Mutational analysis of an antibody Fv designed against a bacterial cold-shock protein

Target, a bacterial cold-shock protein: MSQSGTVKFFNEDKGFGFITPDDGGKDVFVHISAVQSSGLPGLQDGQKVRFDTEPDKRGKGPKAVNLTLG

Starting Fv (heavy chain H: and light chain L:, each numbered sequentially): VH: EVQLVQSGAEVKKPGESLKISCKGSGYTFTDHWIGWVRQMPGKGLEWMGDIVISKDYSTYSEKFKVQVTISADKSISTAYLQWSSLKASDTAMYYCARELSPNPSRARGEYDYWGQGTLVTVSS VL: DIVMTQTPLSLSVTPGQPASISCRSSQSLLSRNGNRLLHWYLQKPGQSPQLLIYKASNRYSGVPDRFSGSGSGTDFTLKISRVEAEDVGVYYCSQGRLSPLTFGQGTKVEIK

In silico complex, binder last:
């Protein structure tokens, strides 16, 4: 289920960040592996993205996958 | 003036729980990451983990990730380091430290303010 | 994990003389943004660590200009142009390039 949001921050060296959903939902965790699997070179603060969510294995709430710019 | 004030020294027995605190003041607490650093008696510095205060998201060194919990209470500008069951090998000085950068995407392990340290002694 | 190796581990210096501490990392500390993510701390006896140099060469506010940092890639140096009595303590390098953050073993500086 695709949704849109704005990259709150992305720390390339630590390998993670958060995306703020446009619909005002809770910020969504994103790991660098999902960014790379999506074919993106990285994310930048304030960047508009579309993404899907799936459960995080560590029980930290949903994580972002299948990212596209836009 | 930026300050990090830690809770006082603790003397504990093996198996007991403990939660030590680090209160930040003089800056916007949620803008900066807080890291925790261990120093065993007579030894060097070891990074234990950190927390993105605004997101309550903690990262751990593999050595410590099952042994401690890093958390925060934003309403009182306080970060915590917590053990559910202390061991004698946990005897050490524990420091909290603030990331220099107020931008979470640029936190690079640059600790500009440090707490005074909390000495934890665990002995039978 | 990035291993940080300091040399020497102990240094005895005559007041007013220069001192140099080396820090070598097992991997490059250069970020994609061109920052060298190597930092230097001083822990004076009985005190918390204090930041001296960040990003290899940037002197933190209030740090005397006799302290300077240099280096790139995997090899970094902290120099004290004229050692003073207040400079005694243990110096640590650290890296912020990759998690987990890691420190060198420390270099104890004493006045002889």
């Amino acid at each position: 289920m695709s949704q849109s949001g704005t990259v709150k921050f992305f720390n390339e060296d630590k390998g993670f960040g958060f995306i703020t959903p446009d619909d005002g939902g809770k910020d969504v965790f994103v790991h660098i592996s999902a960014v790379q699997s999506s074919g993106l070179p990285g994310l930048q603060d304030g960047q508009k993205v579309r993404f899907d969510t799936e459960p995080d294995k560590r029980g930290k709430g949903p994580k972002a996958v299948n990212l596209t710019l836009g | 003036e930026v300050q990090l004030v830690q809770s006082g020294a603790e003397v504990k027995k093996p198996g007991e729980s403990l939660k030590i605190s680090c209160k930040g003041s003089g800056y916007t607490f949620t803008d900066h990451w807080i890291g925790w650093v261990r120093q065993m008696p007579g030894k060097g510095l070891e990074w234990m983990g950190d927390i993105v205060i605004s997101k309550d998201y903690s990262t751990y060194s593999e050595k410590f990730k099952v042994q401690v919990t890093i958390s925060a209470d934003k309403s009182i500008s306080t970060a915590y380091l917590q053990w559910s069951s202390l061991k004698a090998s946990d005897t050490a000085m524990y420091y909290c430290a603030r990331e220099l950068s107020p931008n979470p995407s640029r936190a690079r392990g640059e600790y500009d303010y440090w707490g005074q340290g909390t000495l934890v002694t665990v002995s039978s | 994990d990035i291993v940080m190796t300091q040399t020497p581990l102990s240094l005895s210096v005559t007041p007013g003389q220069p001192a140099s501490i080396s820090c070598r990392s097992s991997q490059s500390l250069l970020s994609r943004n061109g920052n060298r993510l190597l930092h230097w701390y001083l822990q004076k006896p009985g005190q918390s660590p204090q930041l001296l140099i960040y990003k290899a060469s940037n002197r933190y506010s209030g740090v005397p200009d006799r302290f300077s940092g240099s280096g790139s890639g995997t090899d970094f140096t902290l120099k004290i142009s004229r050692v003073e009595a207040e400079d005694v303590g243990v110096y640590y390098c650290s890296q912020g390039r990759l998690s987990p953050l890691t420190f060198g073993q420390g270099t104890k500086v004493e006045i002889k």

All structures and binding effects described here were computed, not measured.

Mutant 1. Against the starting design, H:p.Lys55Glu was predicted to win on binding by a wide margin. In CDR-H2, H:Lys55 had formed a salt bridge with target Asp27 but lay close to the like charge of target Lys8. The glutamate reversed this arrangement, pairing with Lys8 while still resting against Phe18 and Asp27 (residues without a prefix are the target's). Complementing Lys8 thus appeared to outweigh any repulsion from Asp27. Elsewhere, H:Ser105 exchanged its contact with Phe9 for a hydrogen bond to the Phe10 backbone. This mutant became the running best.

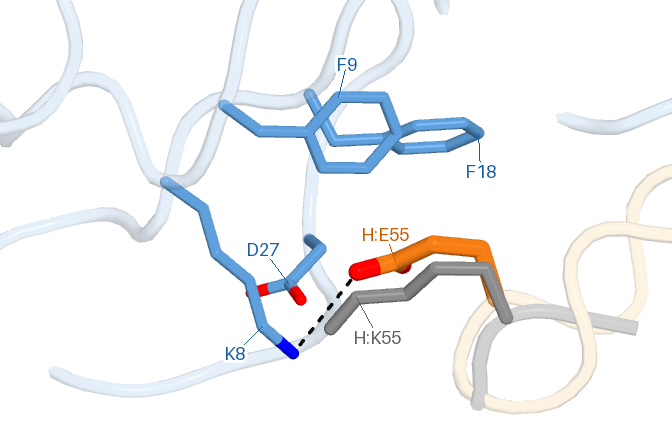
H:p.Lys55Glu, with the old side chain in gray, the new one in orange, and target Lys8, Phe9, Phe18 and Asp27 in blue. Throughout, dashed lines are the polar contacts of just the one model drawn; the text goes by what most predictions agree on, which may be fewer bonds.

Mutant 2. With H:p.Tyr57Ile/H:p.Asn103Lys/H:p.Arg108Thr in the binder, the complex was predicted to be less stable. The ring of H:Tyr57 in CDR-H2 had lain against Phe16, Phe18 and Phe29, and the residue had hydrogen-bonded to Arg58; isoleucine retained only Phe18. In CDR-H3, H:Thr108 still touched Asp13 but lacked the arginine's salt bridge to it and hydrogen bond to Asn11. H:Lys103 made no consistent contact where asparagine had grazed Asp45. Both the aromatic and the polar losses may have contributed, and the mutations were not retained.

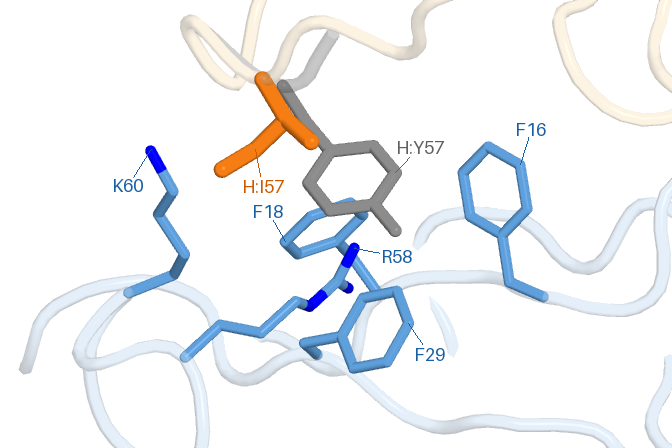
H:p.Tyr57Ile with target Phe16, Phe18, Phe29, Arg58 and Lys60.

Mutant 3. The predicted affinity of the L:p.Arg97Gly variant rose above that of the running best. This CDR-L3 position made only marginal contact with Asp13, whether it held arginine or glycine. The mutation removed a long cationic side chain and allowed more backbone freedom, but the contacts did not explain the gain. It was carried forward alongside H:Glu55.

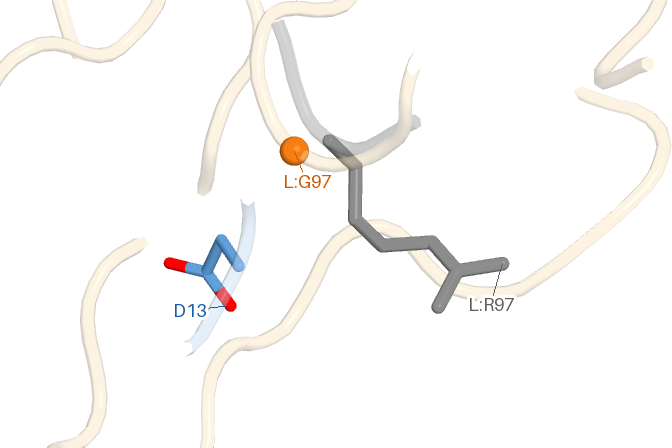
L:p.Arg97Gly with target Asp13.

Mutant 4. Against the running best, H:p.Ser105Tyr was predicted to lose heavily on binding. H:Ser105 in CDR-H3 had hydrogen-bonded to Asp45 in a target loop. Tyrosine made a backbone hydrogen bond to Asn11 instead, and H:Arg108 lost its own bond to Asn11. The bulky ring probably could not place its hydroxyl where the serine's had met Asp45. Serine was kept.

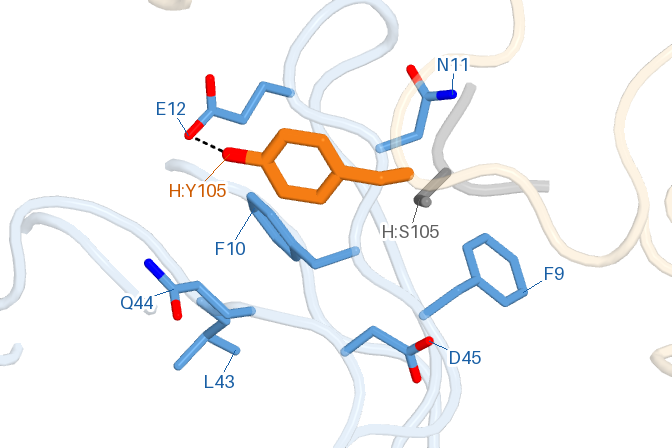
H:p.Ser105Tyr with nearby target residues, including Phe9, Asn11 and Asp45.

Mutant 5. Once the binder acquired H:p.Val52Thr, the modelled complex was less stable. H:Val52 in CDR-H2 had sat against Phe9 and Phe16 on the target's strands, whereas threonine only brushed Phe9. The hydrogen bond from H:Arg108 to Asn11 also disappeared. Because threonine resembles valine in shape but has a hydroxyl in place of a methyl group, the result suggested that this aromatic surface preferred a nonpolar partner. The running best was unchanged.

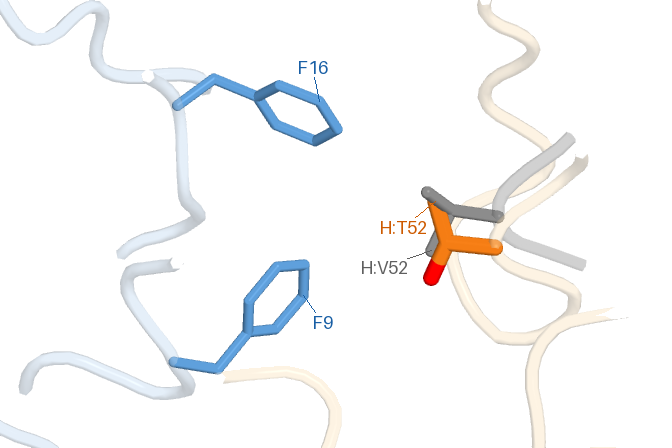
H:p.Val52Thr with target Phe9 and Phe16.

Mutant 6. The computed affinity of the H:p.Glu55Asp/H:p.Asp56Ser/H:p.Ala107Thr variant sank far below that of the running best. Beforehand, H:Glu55 had paired with Lys8, H:Asp56 had made no lasting target contact, and H:Ala107 in CDR-H3 had formed a backbone hydrogen bond to Asn11. The mutant could not be placed reliably on the target, so its contacts were unknown. A shorter acid might have reached Lys8 poorly, or the branched threonine might have disturbed CDR-H3, but neither was tested alone. The mutant was discarded.

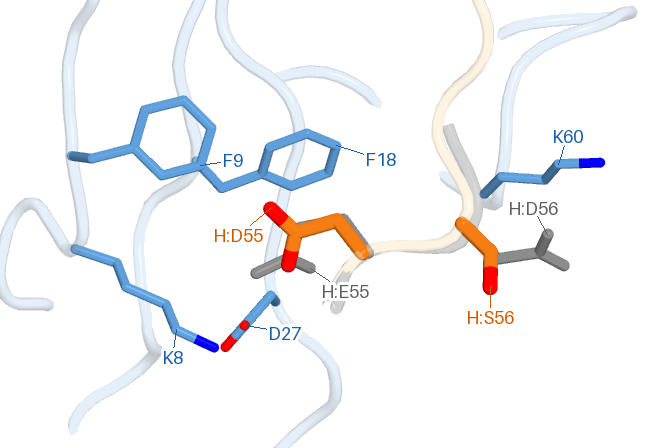
H:p.Glu55Asp/H:p.Asp56Ser, superimposed on the earlier design's pose, with target Lys8, Phe9, Phe18, Asp27 and Lys60.

Mutant 7. Compared with the running best, H:p.Pro104Val lost by a large margin in predicted binding. H:Pro104 in CDR-H3 had rested on Phe9 and made a backbone hydrogen bond to Asn11; with valine, no dependable binding geometry emerged. Since valine is also nonpolar, the loss pointed to the proline ring itself, which restricts the backbone and may have held the loop in a suitable shape. Proline was retained.

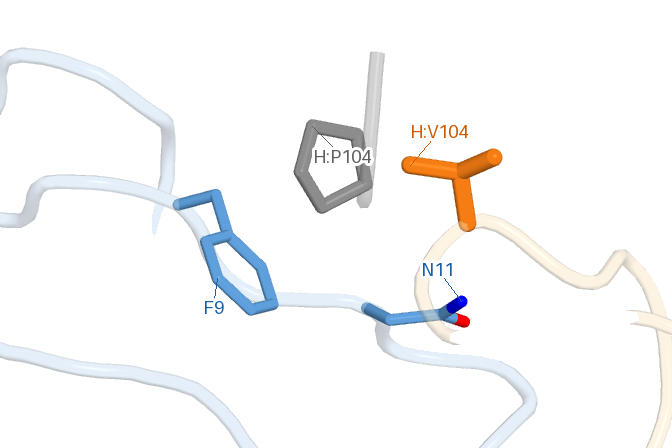
H:p.Pro104Val with target Phe9 and Asn11.

Mutant 8. With H:p.Trp33Asp/H:p.Pro104Ile/L:p.Leu37Ser introduced, the complex was expected to be much less stable. H:Trp33 in CDR-H1 had contacted Phe9, Lys14 and Phe16, and L:Leu37 in CDR-L1 had lain against Asp13. The mutant's placement was too uncertain to assign new contacts. Replacing H:Pro104 with another branched residue was a plausible cause, given mutant 7, although this combination did not isolate it. None of the mutations was carried forward.

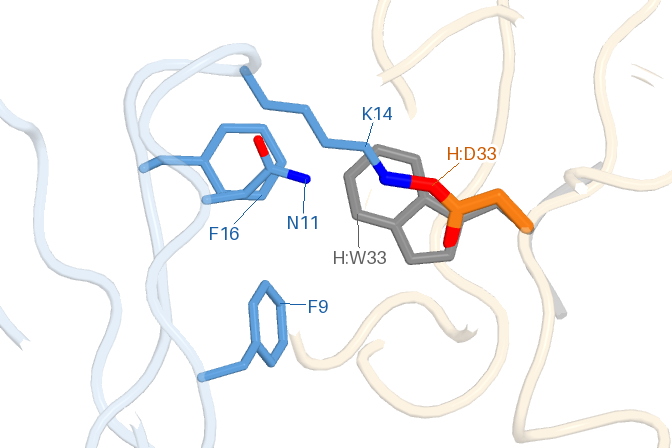
H:p.Trp33Asp in mutant 8, with target Phe9, Asn11, Lys14 and Phe16.

Mutant 9. The predicted affinity of the variant carrying H:p.Trp33Asp alone stayed about level with the running best. Aspartate gave up the indole's contacts with Phe9, Lys14 and Phe16 and formed a salt bridge with Lys14. In addition, H:Glu55 reached Phe9 and H:Asn103 hydrogen-bonded to Asp45. These gains apparently offset the lost packing, which suggested that this mutation did not by itself account for mutant 8. It was not adopted.

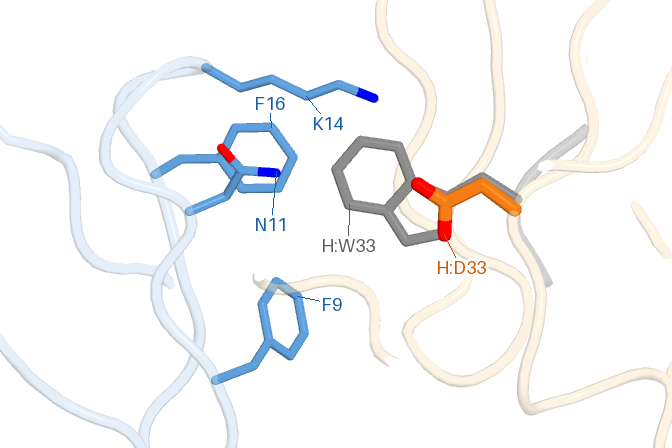
H:p.Trp33Asp in mutant 9, with target Phe9, Asn11, Lys14 and Phe16.

Mutant 10. Against the running best, H:p.Val52Gln was predicted to lose on binding. Glutamine kept the valine's contact with Phe9 but not that with Phe16, which H:Thr59 now touched. H:Trp33 also lost contact with Phe9, and H:Arg108 lost its hydrogen bond to Asn11. As with threonine, a polar side chain seemed poorly suited to the phenylalanine rings, and valine stayed.

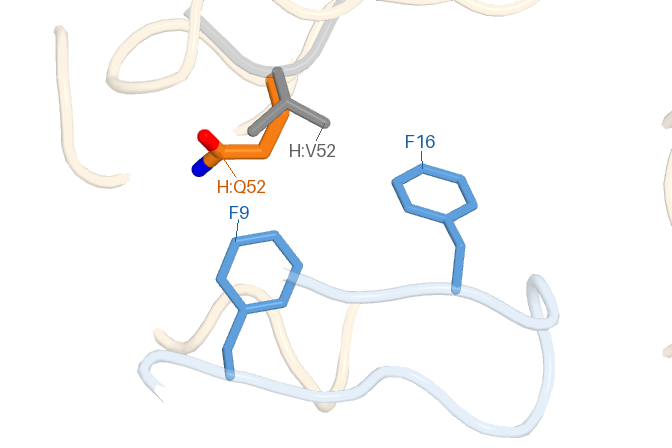
H:p.Val52Gln with target Phe9 and Phe16.

Mutant 11. After the binder acquired L:p.Leu98Trp, the modelled complex was about as stable as before. Both side chains merely grazed Asp13 from CDR-L3, so the larger ring added no evident packing. L:Gly96 gained a backbone hydrogen bond to Lys14, while the bond between H:Arg108 and Asn11 was lost. These changes may have cancelled, or each may have mattered little. The mutation was not kept.

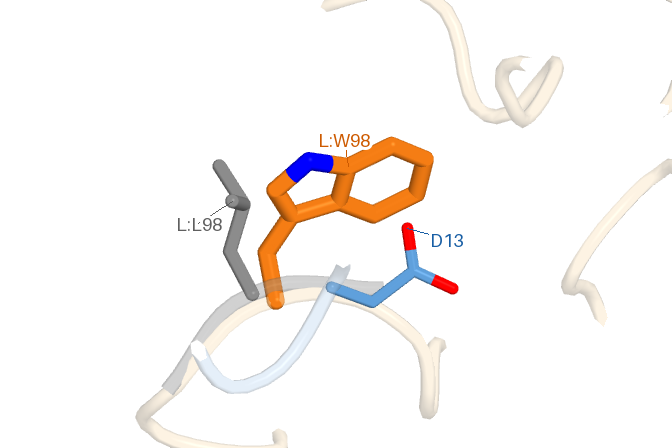
L:p.Leu98Trp with target Asp13.

Mutant 12. The expected affinity of the H:p.Trp33Asp/H:p.Val52Thr/L:p.Gly97Arg variant fell far below that of the running best. H:Asp33 again paired with Lys14, but H:Thr52 only skimmed Lys14 and Phe16, leaving neither position firmly against Phe9 or Phe16. L:Arg97 remained at the fringe of Asp13, H:Glu55 lost its packing against Asp27, and H:Arg108 lost its bond to Asn11. The outcome agreed with the single mutants, in which aspartate had been neutral, threonine unfavorable and arginine inferior to glycine. The running best stood.

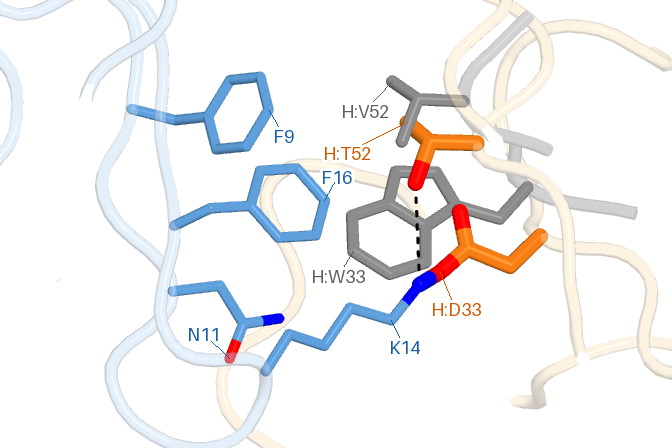
H:p.Trp33Asp/H:p.Val52Thr with target Phe9, Asn11, Lys14 and Phe16.

Mutant 13. Against the running best, L:p.Leu98Ile was predicted roughly to tie on binding. Isoleucine, like leucine, made only glancing contact with Asp13, and no other contact changed. Together with mutant 11, this suggested a peripheral position that tolerated hydrophobic side chains of different shapes. Leucine was left in place.

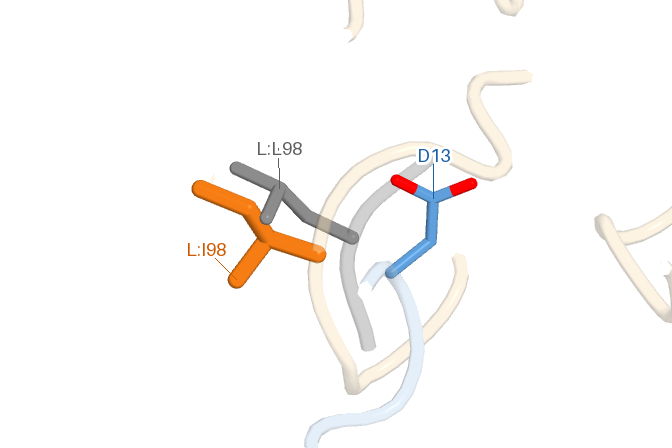
L:p.Leu98Ile with target Asp13.

Mutant 14. With H:p.Trp33Glu/H:p.Val52Ile/H:p.Arg108His in the binder, the complex was predicted to be more stable. H:Glu33 traded the tryptophan's packing for a salt bridge with Lys14, while the larger, still nonpolar H:Ile52 maintained contact with Phe9 and Phe16. H:His108 stayed against Asp13, replacing the arginine's salt bridge with a hydrogen bond and giving up the bond to Asn11. H:Glu55 also reached Phe9, and H:Ala107 gained a backbone hydrogen bond to Lys14. Pairing Lys14 while keeping the aromatic surface covered may have been the advantage, although no single mutation could be credited. This mutant became the running best.

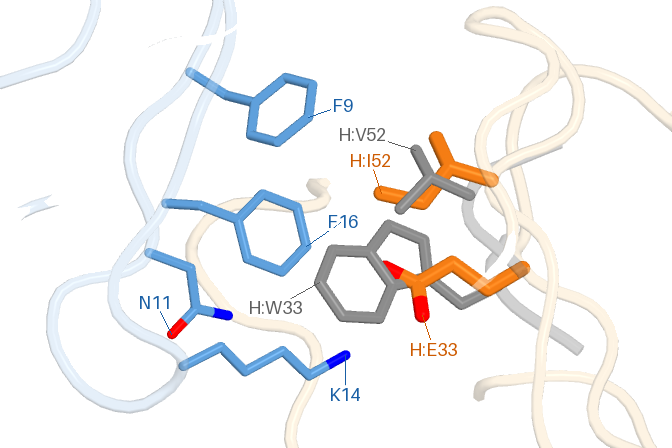
H:p.Trp33Glu/H:p.Val52Ile with target Phe9, Asn11, Lys14 and Phe16.

Mutant 15. The computed affinity of the H:p.Glu55Tyr/H:p.Tyr57Phe/L:p.Leu37Ser variant dropped far below that of the running best. H:Tyr55 still lay against Phe9, Phe18 and Asp27 and added a hydrogen bond to Asp27, but the salt bridge with Lys8 was gone. H:Phe57 preserved the contacts with Phe16, Phe18 and Phe29. The small L:Ser37 scarcely reached Asp13, against which leucine had rested, and L:Arg32 gained a salt bridge with Glu12. Loss of the Lys8 pairing was a plausible cause in light of mutant 1, but the other mutations could also have contributed. The mutant was not retained.

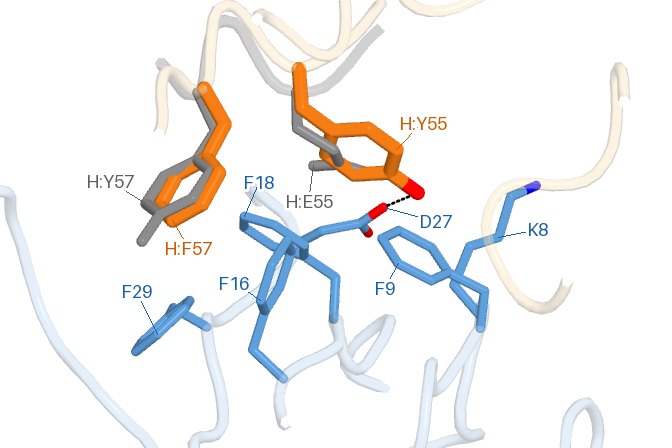
H:p.Glu55Tyr/H:p.Tyr57Phe with target Lys8, Phe9, Phe16, Phe18, Asp27 and Phe29.

The best design overall was mutant 14, which was predicted to bind far better than the starting Fv and had a confidently modelled interface. It differed from the start by H:p.Trp33Glu/H:p.Val52Ile/H:p.Lys55Glu/H:p.Arg108His/L:p.Arg97Gly.

Final Fv: VH: EVQLVQSGAEVKKPGESLKISCKGSGYTFTDHEIGWVRQMPGKGLEWMGDIIISEDYSTYSEKFKVQVTISADKSISTAYLQWSSLKASDTAMYYCARELSPNPSRAHGEYDYWGQGTLVTVSS VL: DIVMTQTPLSLSVTPGQPASISCRSSQSLLSRNGNRLLHWYLQKPGQSPQLLIYKASNRYSGVPDRFSGSGSGTDFTLKISRVEAEDVGVYYCSQGGLSPLTFGQGTKVEIK

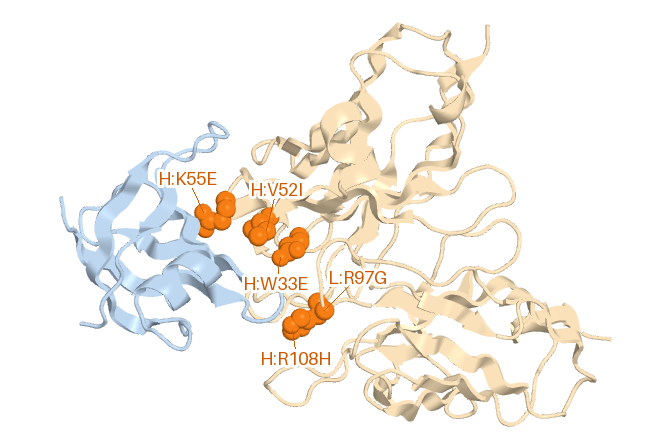
The whole final complex, with the target in pale blue, the binder in pale orange and the side chains that differ from the start as orange spheres.

Taken together, the predictions favored a binder that covered the phenylalanines on the target's strands and placed acids opposite the neighboring lysines. On the aromatic surface, this meant valine or isoleucine at H:52 against Phe9 and Phe16, and probably an aromatic ring at H:57 against Phe16, Phe18 and Phe29. Glutamate at H:55, facing Lys8, gave the clearest gain. An acid at H:33, facing Lys14, was neutral as aspartate alone and part of an improved combination as glutamate. In CDR-H3, the favored design used H:Pro104 against Phe9, the small H:Ser105 at Asp45, backbone hydrogen bonds to Asn11 and Lys14, and H:His108 at Asp13. The light chain supplied L:Leu37 against Asp13 and fared better with glycine than arginine at L:97. The predictions argued against lysine at H:55, polar residues at H:52, replacement of H:Pro104 and a bulky ring at H:105. Aspartate or tyrosine at H:55 and serine at L:37 also warranted caution, although they were tested only in combinations.